# Substitutions in a minibinder against a bacterial YCII-related domain-containing protein

A helical surface rich in alanine, glycine and proline gives a binder little to hold. Its side chains are short, much of its backbone lies near the surface, and polar groups are scattered among the small nonpolar ones. This was the problem posed by the site on the target, a bacterial YCII-related domain-containing protein.

Target sequence: MKYAAVIEYLQDAEVVNAHRPAHRAYLAGLLAEGKLAASGPFVDGFGALIVYEADSLEAAEALIQNDPFKAAGVFLRWTVREWKVVISSPTAMTVA

Starting binder sequence: MSPVERLKQAMKEANDEILRVAIRLQEDASRRTRRRAAERLRRGLARIERLLRETEASEKHRYRAEQFLQAIEEFRRFLLSA

Predicted complex (target, then binder):
């Protein structure tokens, strides 16, 4: 099942950037384990959409809690909702 | 434990180590601590590389594991660059 997290970051670019390498490594690990469908920051630099692949809302929340950005205080607020993919374009979601 | 399950377990353990490293660096970002962290991540990376060579993983699992290895190496380089 997919869970969409809309996350607000701490508005301190220095802190966010200092912890981004750990956060990126964590997400790449989730992707490798089949626990991540998509992730990326909003263009304003102070939030993200992360789509988890998880068995429950509780499992998705645990993935948020284990993120280095959570430990660093970068994740200020978030909402998590189960998400059903009805229409998609694989080519539109390609990452360069 | 199957070969694929051993690979998945190694990736999980490396991911847990990334979190422990990130927390430790918030407390102590000294050169010595960063070098120790980079060495711990290197060991996890080496274990995954070995298991990947020994496992008949699908192309999908192999690609994802290789992306993870690349991300670990990028984090290690960041730690060592200061």
């Amino acid at each position: 099942m997919k869970y969409a997290a809309v996350i607000e970051y701490l508005q301190d670019a220095e802190v966010v950037n200092a912890h981004r390498p750990a956060h990126r490594a964590y997400l790449a690990g989730l992707l490798a384990e089949g626990k991540l469908a998509a992730s990326g920051p909003f263009v304003d630099g102070f939030g993200a959409l992360i789509v988890y692949e998880a068995d429950s809302l509780e499992a998705a929340e645990a993935l948020i809690q284990n993120d280095p950005f959570k430990a660093a205080g970068v994740f200020l607020r978030w909402t998590v909702r189960e998400w059903k993919v009805v229409i998609s374009s694989p080519t539109a979601m390609t990452v360069a | 434990m199957s070969p694929v399950e051993r690979l998945k377990q190694a990736m999980k353990e490396a991911n847990d180590e990334i979190l422990r490293v990130a927390i430790r660096l918030q407390e102590d970002a000294s050169r010595r601590t960063r070098r120790r962290a980079a060495e711990r991540l290197r060991r996890g990376l080496a274990r995954i590389e070995r298991l990947l060579r020994e496992t008949e993983a699908s192309e999908k699992h192999r690609y994802r594991a290789e992306q993870f290895l690349q991300a670990i190496e990028e984090f290690r380089r960041f730690l060592l660059s200061a």

The 82-residue minibinder faced the site with helices 1 and 3. Each mutant was made from the running best, initially the starting design, and ranked against it. All structures and effects came from comparing computer predictions, and none was measured.

## p.Ile18Val

Binder Ile18, on helix 1, rested against target Ala25. On the matter of p.Ile18Val, predicted binding was essentially unaffected. Valine kept the Ala25 contact and also met target Tyr26, while binder Phe78 reached target Ala18. A smaller branched side chain apparently served about as well, and the starting design remained the running best.

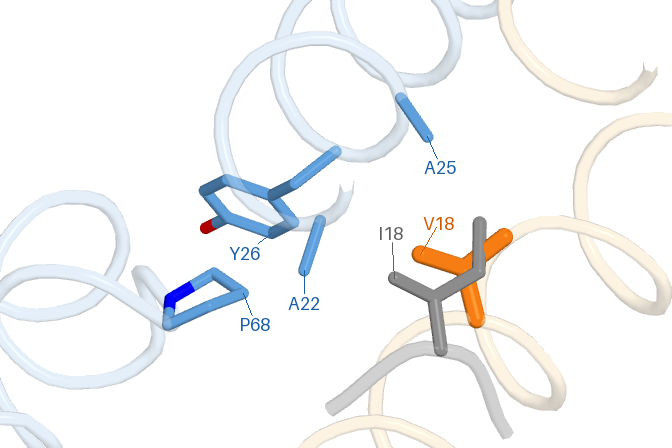
Binder p.Ile18Val near target Ala22, Ala25, Tyr26 and Pro68, with the old side chain gray, the new one orange and target residues blue. Dashes in these pictures mark polar contacts in a single prediction; the text goes by what most predictions agree on, which may be fewer bonds.

## p.Arg64Ala

Binder Arg64, on helix 3, lay against target Leu31 and Ala32. Introducing p.Arg64Ala brought a steep decline in predicted binding. The mutant could not be placed reliably on the target. Arginine has a long hydrocarbon stem beneath its charge, and alanine was probably too short to cover the same nonpolar patch.

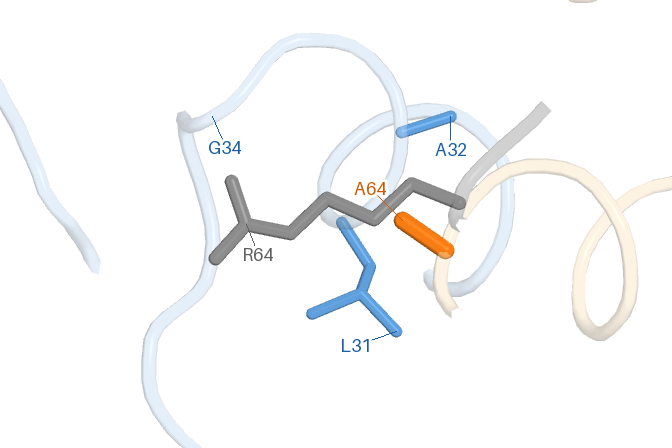
Binder p.Arg64Ala beside target Leu31, Ala32 and Gly34.

## p.Ala71Ile

Binder Ala71, on helix 3, touched target Ala25. With p.Ala71Ile engineered in, the target was predicted to find the binder a looser partner. No dependable arrangement emerged. Facing alanines let helices approach closely, so the added bulk may have held these apart.

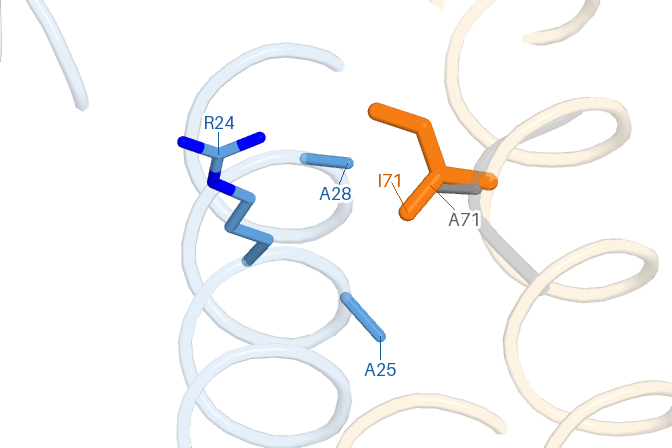
Binder p.Ala71Ile opposite target Arg24, Ala25 and Ala28.

## p.Phe78Leu

Binder Phe78, near the end of helix 3, contacted target Pro21. As for p.Phe78Leu, modelled binding suffered, and the binder's placement became uncertain. Branched leucine may have fitted the proline less comfortably than a flat ring did, though this did not establish that a ring was required.

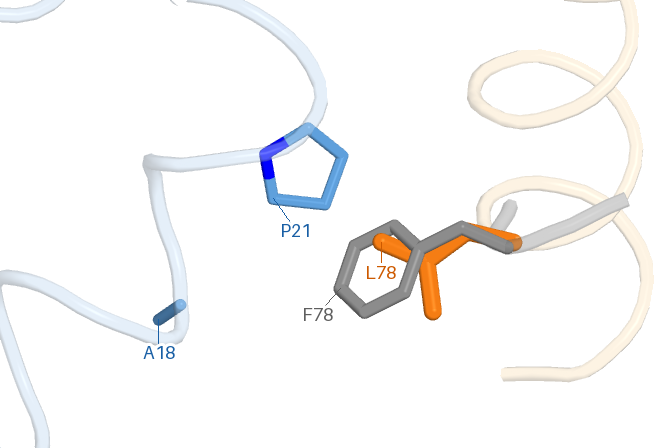
Binder p.Phe78Leu with target Ala18 and Pro21.

## p.Leu19Asn

Binder Leu19, on helix 1, nestled against target Asn66 and Pro68. Introducing p.Leu19Asn gave a large decline in computed binding, with no trustworthy model of the complex. Asparagine is close to leucine in size, which suggested that the cost lay in burying a polar amide.

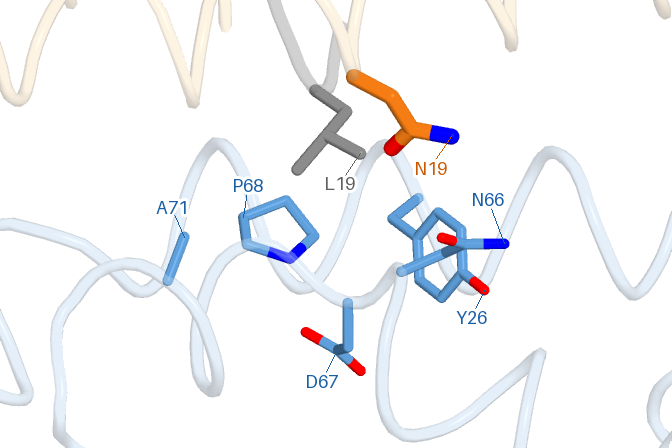
Binder p.Leu19Asn near target Tyr26, Asn66 and Pro68.

## p.Phe68Ile and p.Ala71Arg

On helix 3, binder Phe68 covered target Ala28, Gly29 and Ala32, while binder Ala71 met target Ala25. With p.Phe68Ile and p.Ala71Arg built in together, the target was expected to find a far looser partner. The prediction settled on no reliable geometry. Losing a flat ring or crowding a narrow gap could each have hurt, but their effects could not be separated.

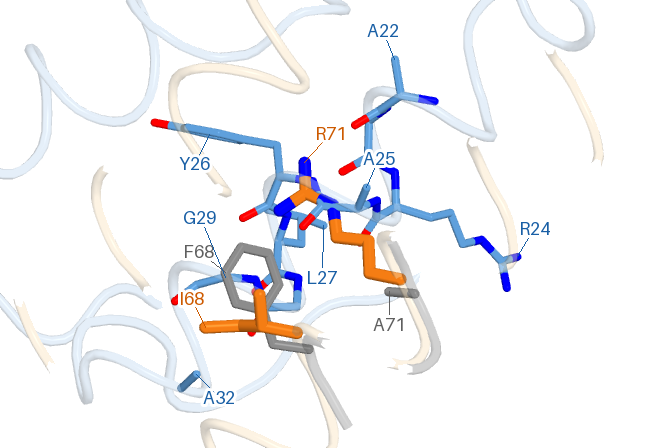
Binder p.Phe68Ile and p.Ala71Arg, overlaid on the earlier design's pose, with target Ala25, Ala28, Gly29 and Ala32.

## p.Leu19Ile

Binder Leu19, still against target Asn66 and Pro68, was exchanged for its isomer. In the case of p.Leu19Ile, predicted binding improved greatly. Ile19 kept target Asn66 and traded Pro68 for Tyr26, and binder Phe78 gained contact with target Ala18. Branching nearer the backbone probably placed nonpolar surface where the tyrosine could use it. This mutant became the running best.

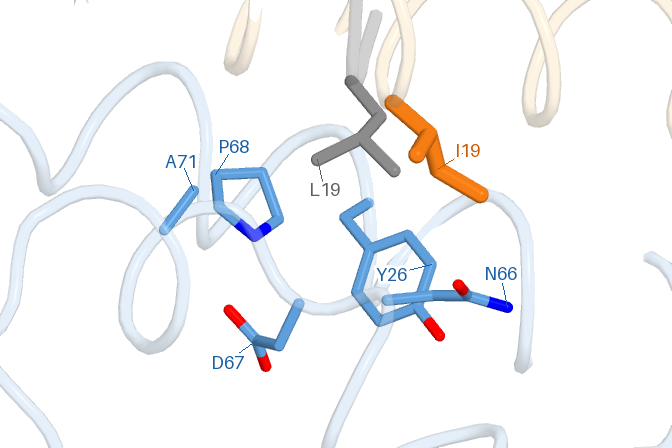
Binder p.Leu19Ile among target Tyr26, Asn66 and Pro68.

## p.Asn15Tyr

Binder Asn15, on helix 1, hydrogen-bonded to the backbone of target Tyr26 and fitted against that residue and Gly29. Introducing p.Asn15Tyr produced a sharp decline in predicted binding. No credible placement was found. Tyrosine was probably too large for a spot so near the target helix, and could not reproduce the short amide's hydrogen bond.

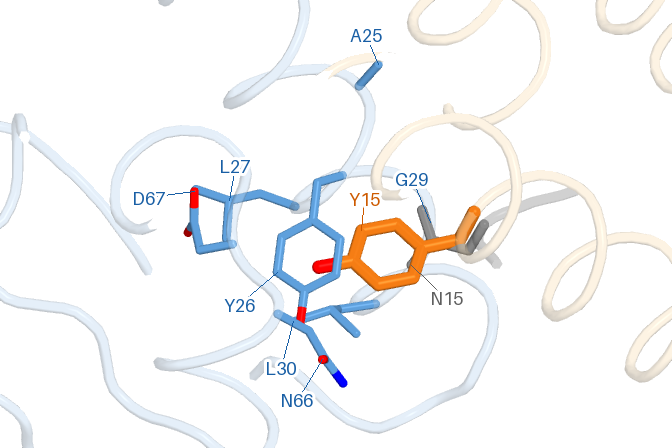
Binder p.Asn15Tyr, superposed on the earlier design's pose, near target Tyr26, Gly29 and Leu30.

## p.Phe68Leu

The ring of binder Phe68 lay across target Ala28, Gly29 and Ala32. With p.Phe68Leu engineered in, the target was predicted to find the binder a much looser partner. Leucine touched the same residues, binder Arg64 gained a hydrogen bond to the backbone of target Leu31, and binder Gln67 also met Leu31. However, binder Asn15 lost both its hydrogen bond and its packing with target Tyr26, and binder Ile19 lost target Asn66. The ring may therefore have helped seat both binder helices at once.

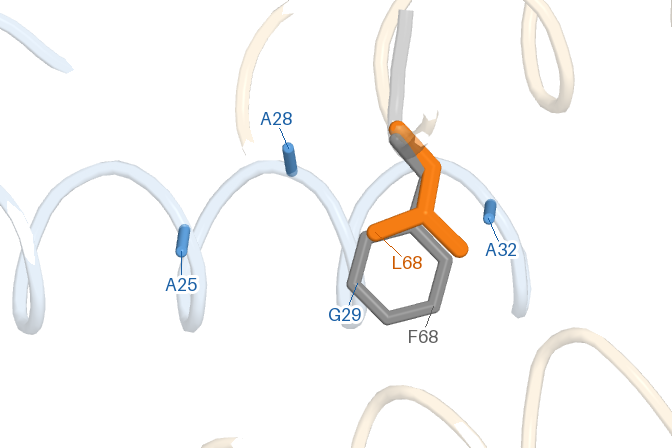
Binder p.Phe68Leu over target Ala25, Ala28, Gly29 and Ala32.

## p.Leu45Ala

Binder Leu45, on helix 2, had no consistent contact with the target. On the matter of p.Leu45Ala, modelled binding improved. Alanine made no consistent contact either, but binder Asn15 gained a hydrogen bond to target Glu33. A small adjustment within the helical bundle was possible, although local contacts offered no explanation. The substitution joined p.Leu19Ile in the running best.

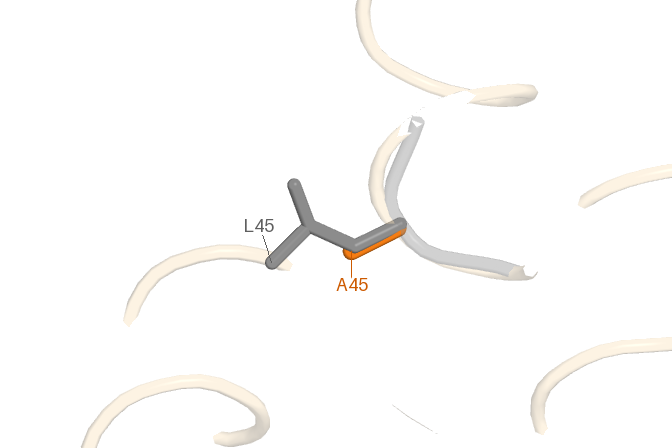
Binder p.Leu45Ala, with no target residue near enough to be drawn.

## p.Asn15Tyr in the Ala45 background

Binder Asn15 now hydrogen-bonded to target Glu33 as well as the Tyr26 backbone, and still touched Gly29. Introducing p.Asn15Tyr here led to a large decline in expected binding. The complex was again poorly defined, suggesting that the change in helix 2 had made this position no more hospitable to a bulky ring.

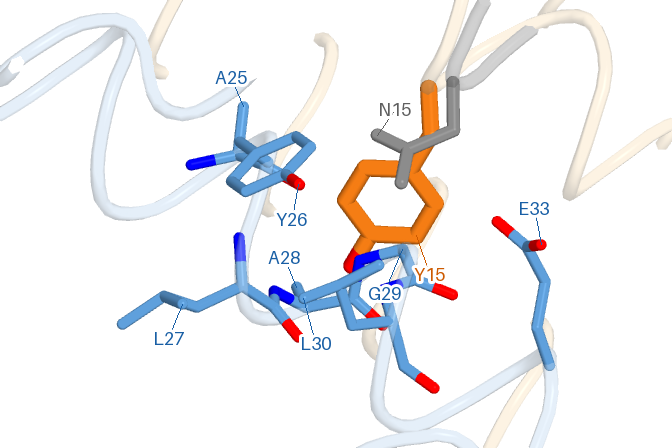
Binder p.Asn15Tyr, laid onto the earlier design's pose, near target Tyr26, Gly29 and Glu33.

## p.Lys12Tyr and p.Arg64Val

Binder Lys12, on helix 1, only grazed target Glu33, whereas binder Arg64 leaned on target Leu31 and Ala32. With p.Lys12Tyr and p.Arg64Val installed, the target was predicted to find a far looser partner. The new contacts could not be assigned reliably. Valine's short reach would fit the earlier alanine result at position 64, but the tyrosine may also have contributed.

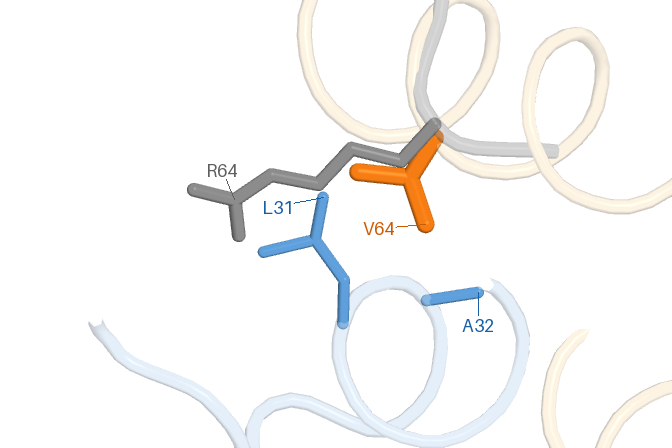
Binder p.Arg64Val, overlaid on the earlier design's pose, beside target Leu31 and Ala32.

## p.Met11Glu and p.Gln26Trp

On helix 1, binder Met11 touched target Ala32, and binder Gln26 touched target Ala71 and Ala72. As for p.Met11Glu with p.Gln26Trp, computed binding suffered badly. No convincing complex formed in the model. A carboxylate against a methyl group, an oversized indole, or both could have been responsible.

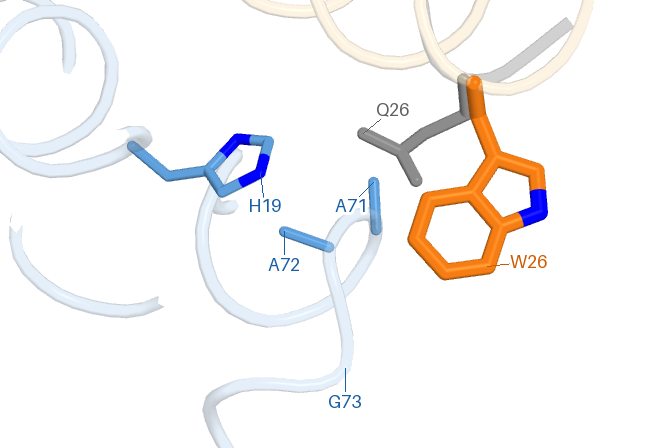
Binder p.Gln26Trp, superposed on the earlier design's pose, near target His19, Ala71 and Ala72.

## p.Asn15Met

Binder Asn15 sat by target Gly29, hydrogen-bonded to target Glu33 and the Tyr26 backbone. Introducing p.Asn15Met caused a steep decline in predicted binding. Methionine touched target Tyr26, Gly29 and Leu30 but made neither hydrogen bond. Binder Ile18 also lost target Tyr26, and binder Arg64 lost target Leu31. Nonpolar packing apparently could not replace the compact amide.

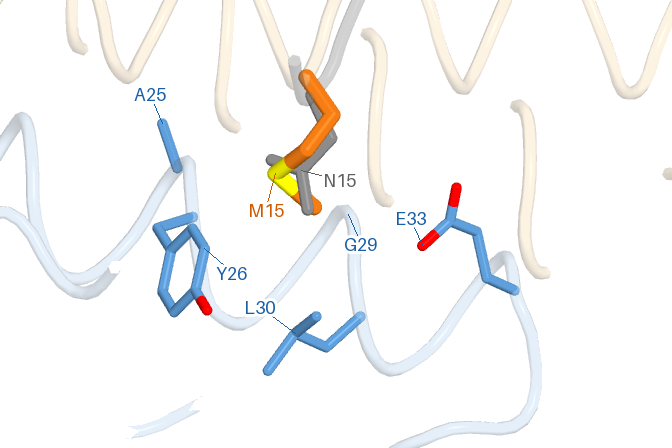
Binder p.Asn15Met with target Tyr26, Gly29, Leu30 and Glu33.

## p.Ile23Arg

Binder Ile23, on helix 1, had touched target Ala71 in the starting design but had no persistent contact in the running best. With p.Ile23Arg engineered in, the target was predicted to find the binder a tighter partner. Arg23 hydrogen-bonded to target Asn66, probably because its length brought a donor within reach of that residue. The substitution was carried forward in the running best.

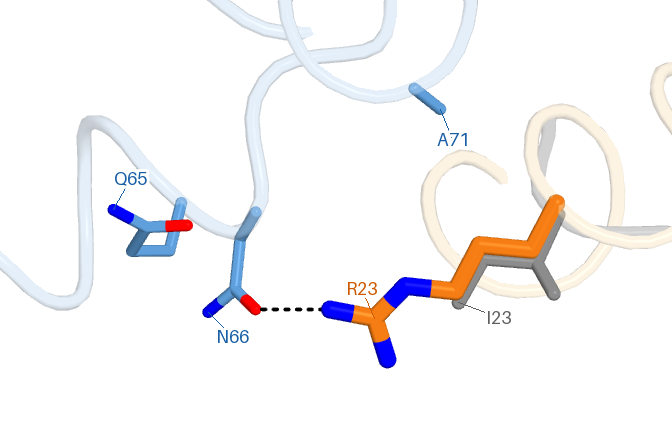
Binder p.Ile23Arg near target Gln65, Asn66 and Ala71.

## p.His61Ile and p.Phe78Ala

On helix 3, binder His61 made no lasting target contact, while binder Phe78 met target Ala18 and Pro21. On the matter of p.His61Ile with p.Phe78Ala, predicted binding improved. Ile61 remained without a regular partner, and Ala78 kept only target Pro21, so the contacts did not explain the gain. Alanine may have favored the helix while avoiding leucine's awkward fit, or Ile61 may have offset a loss at position 78. Neither could be credited alone, and both entered the running best.

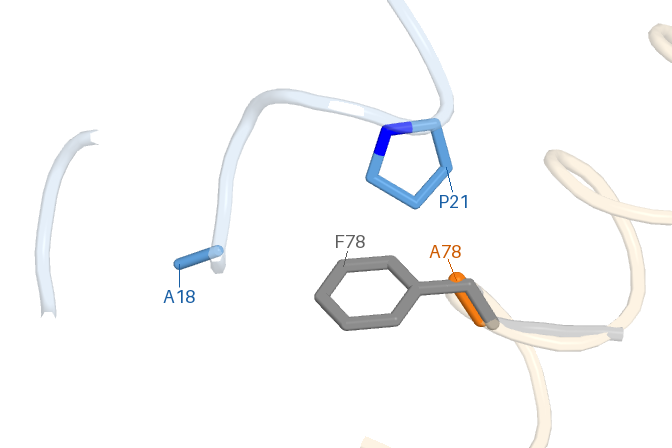
Binder p.Phe78Ala beside target Ala18 and Pro21.

## p.Lys12Ser and p.Ile19Glu

Binder Lys12 now rested on target Glu33, and binder Ile19 on target Tyr26 and Asn66. Introducing p.Lys12Ser with p.Ile19Glu gave a large decline in modelled binding and left the binder's position unresolved. A penalty for burying glutamate would agree with the asparagine result at position 19, though removing a positive charge near target Glu33 could also have mattered.

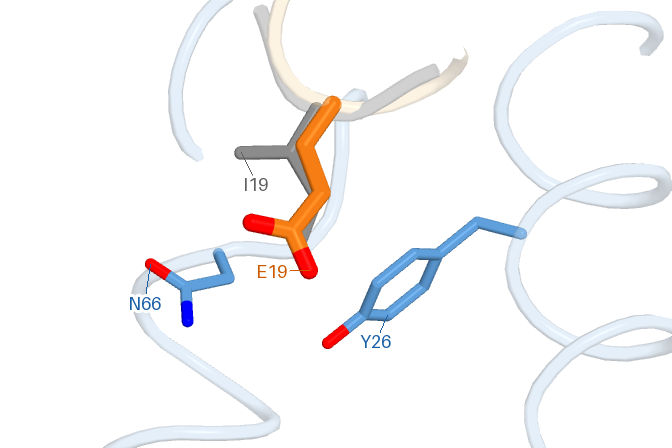
Binder p.Ile19Glu with target Tyr26 and Asn66.

## p.Asn15Glu

Binder Asn15 still linked the target's Tyr26 backbone and Glu33, alongside Gly29. With p.Asn15Glu built in, the target was expected to find a much looser partner. The binder adopted a different pose, in which Glu15 touched target Pro21 and formed a salt bridge with target Arg24. A carboxylate cannot donate hydrogen bonds and would repel target Glu33, which probably disfavored the original seating.

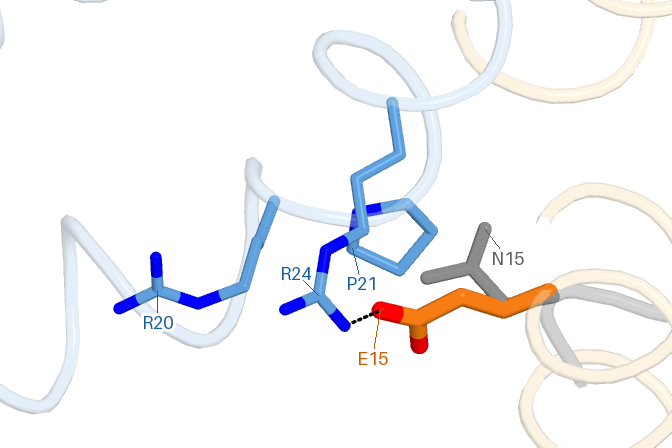
Binder p.Asn15Glu near target Arg20, Pro21 and Arg24, with the old binder laid onto the new pose.

## p.Glu74Arg and p.Phe75Leu

On helix 3, binder Glu74 brushed target Pro21, and binder Phe75 spread over target Pro21, Ala22 and Ala25. In the case of p.Glu74Arg with p.Phe75Leu, predicted binding suffered severely. The binder sat differently, with Arg74 against target Tyr26 and Leu75 against target Ala28 and Gly29. Losing the broad ring may have released helix 3, but the charge reversal was not tested separately.

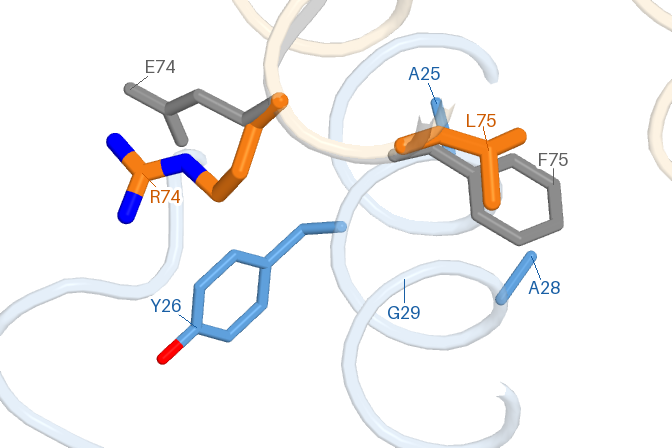
Binder p.Glu74Arg and p.Phe75Leu near target Ala25, Tyr26, Ala28 and Gly29, with the old binder laid onto the new pose.

## The combined substitutions

The best design overall carried p.Leu19Ile, p.Ile23Arg, p.Leu45Ala, p.His61Ile and p.Phe78Ala. Its predicted binding ranked far above that of the start, and its interface was modelled with confidence.

Final binder sequence: MSPVERLKQAMKEANDEIIRVARRLQEDASRRTRRRAAERLRRGAARIERLLRETEASEKIRYRAEQFLQAIEEFRRALLSA

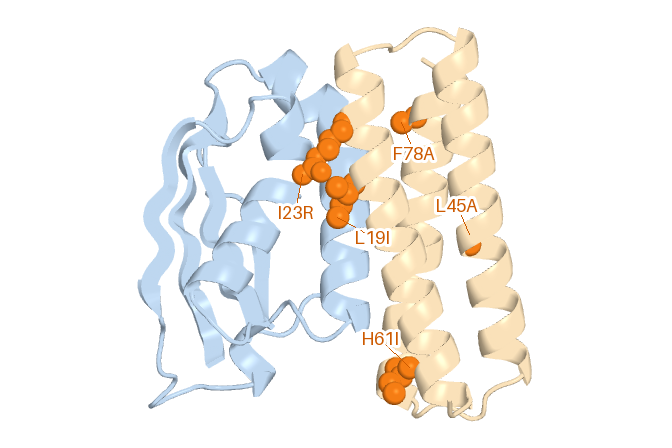
The whole final complex, with the target pale blue, the binder pale orange and side chains that differ from the start shown as orange spheres.

## What this target wanted from a binder

On helix 1, the predictions favored asparagine at binder position 15, hydrogen-bonded to the target's Tyr26 backbone and Glu33. Tyrosine, methionine and glutamate all fared far worse there. They favored isoleucine at position 19, against target Tyr26 and Asn66, and a long hydrogen-bond donor, arginine, at position 23 to reach Asn66. Position 18 accepted isoleucine or valine.

On helix 3, they favored a long side chain at binder position 64 over target Leu31 and Ala32, phenylalanine at 68 across the flat patch around target Gly29, and small alanine at 71 opposite target Ala25. Support for keeping binder Phe75, Met11, Lys12 and Gln26 was weaker, because each was changed only in a pair. Alanine at 78 was favored together with isoleucine at 61, whereas leucine at 78 was not favored on its own. Alanine at 45 helped from outside the interface.

The predictions argued against adding bulk at binder positions 15 and 71, placing polar groups at 19, shortening 64, or replacing the ring at 68 with a branched side chain.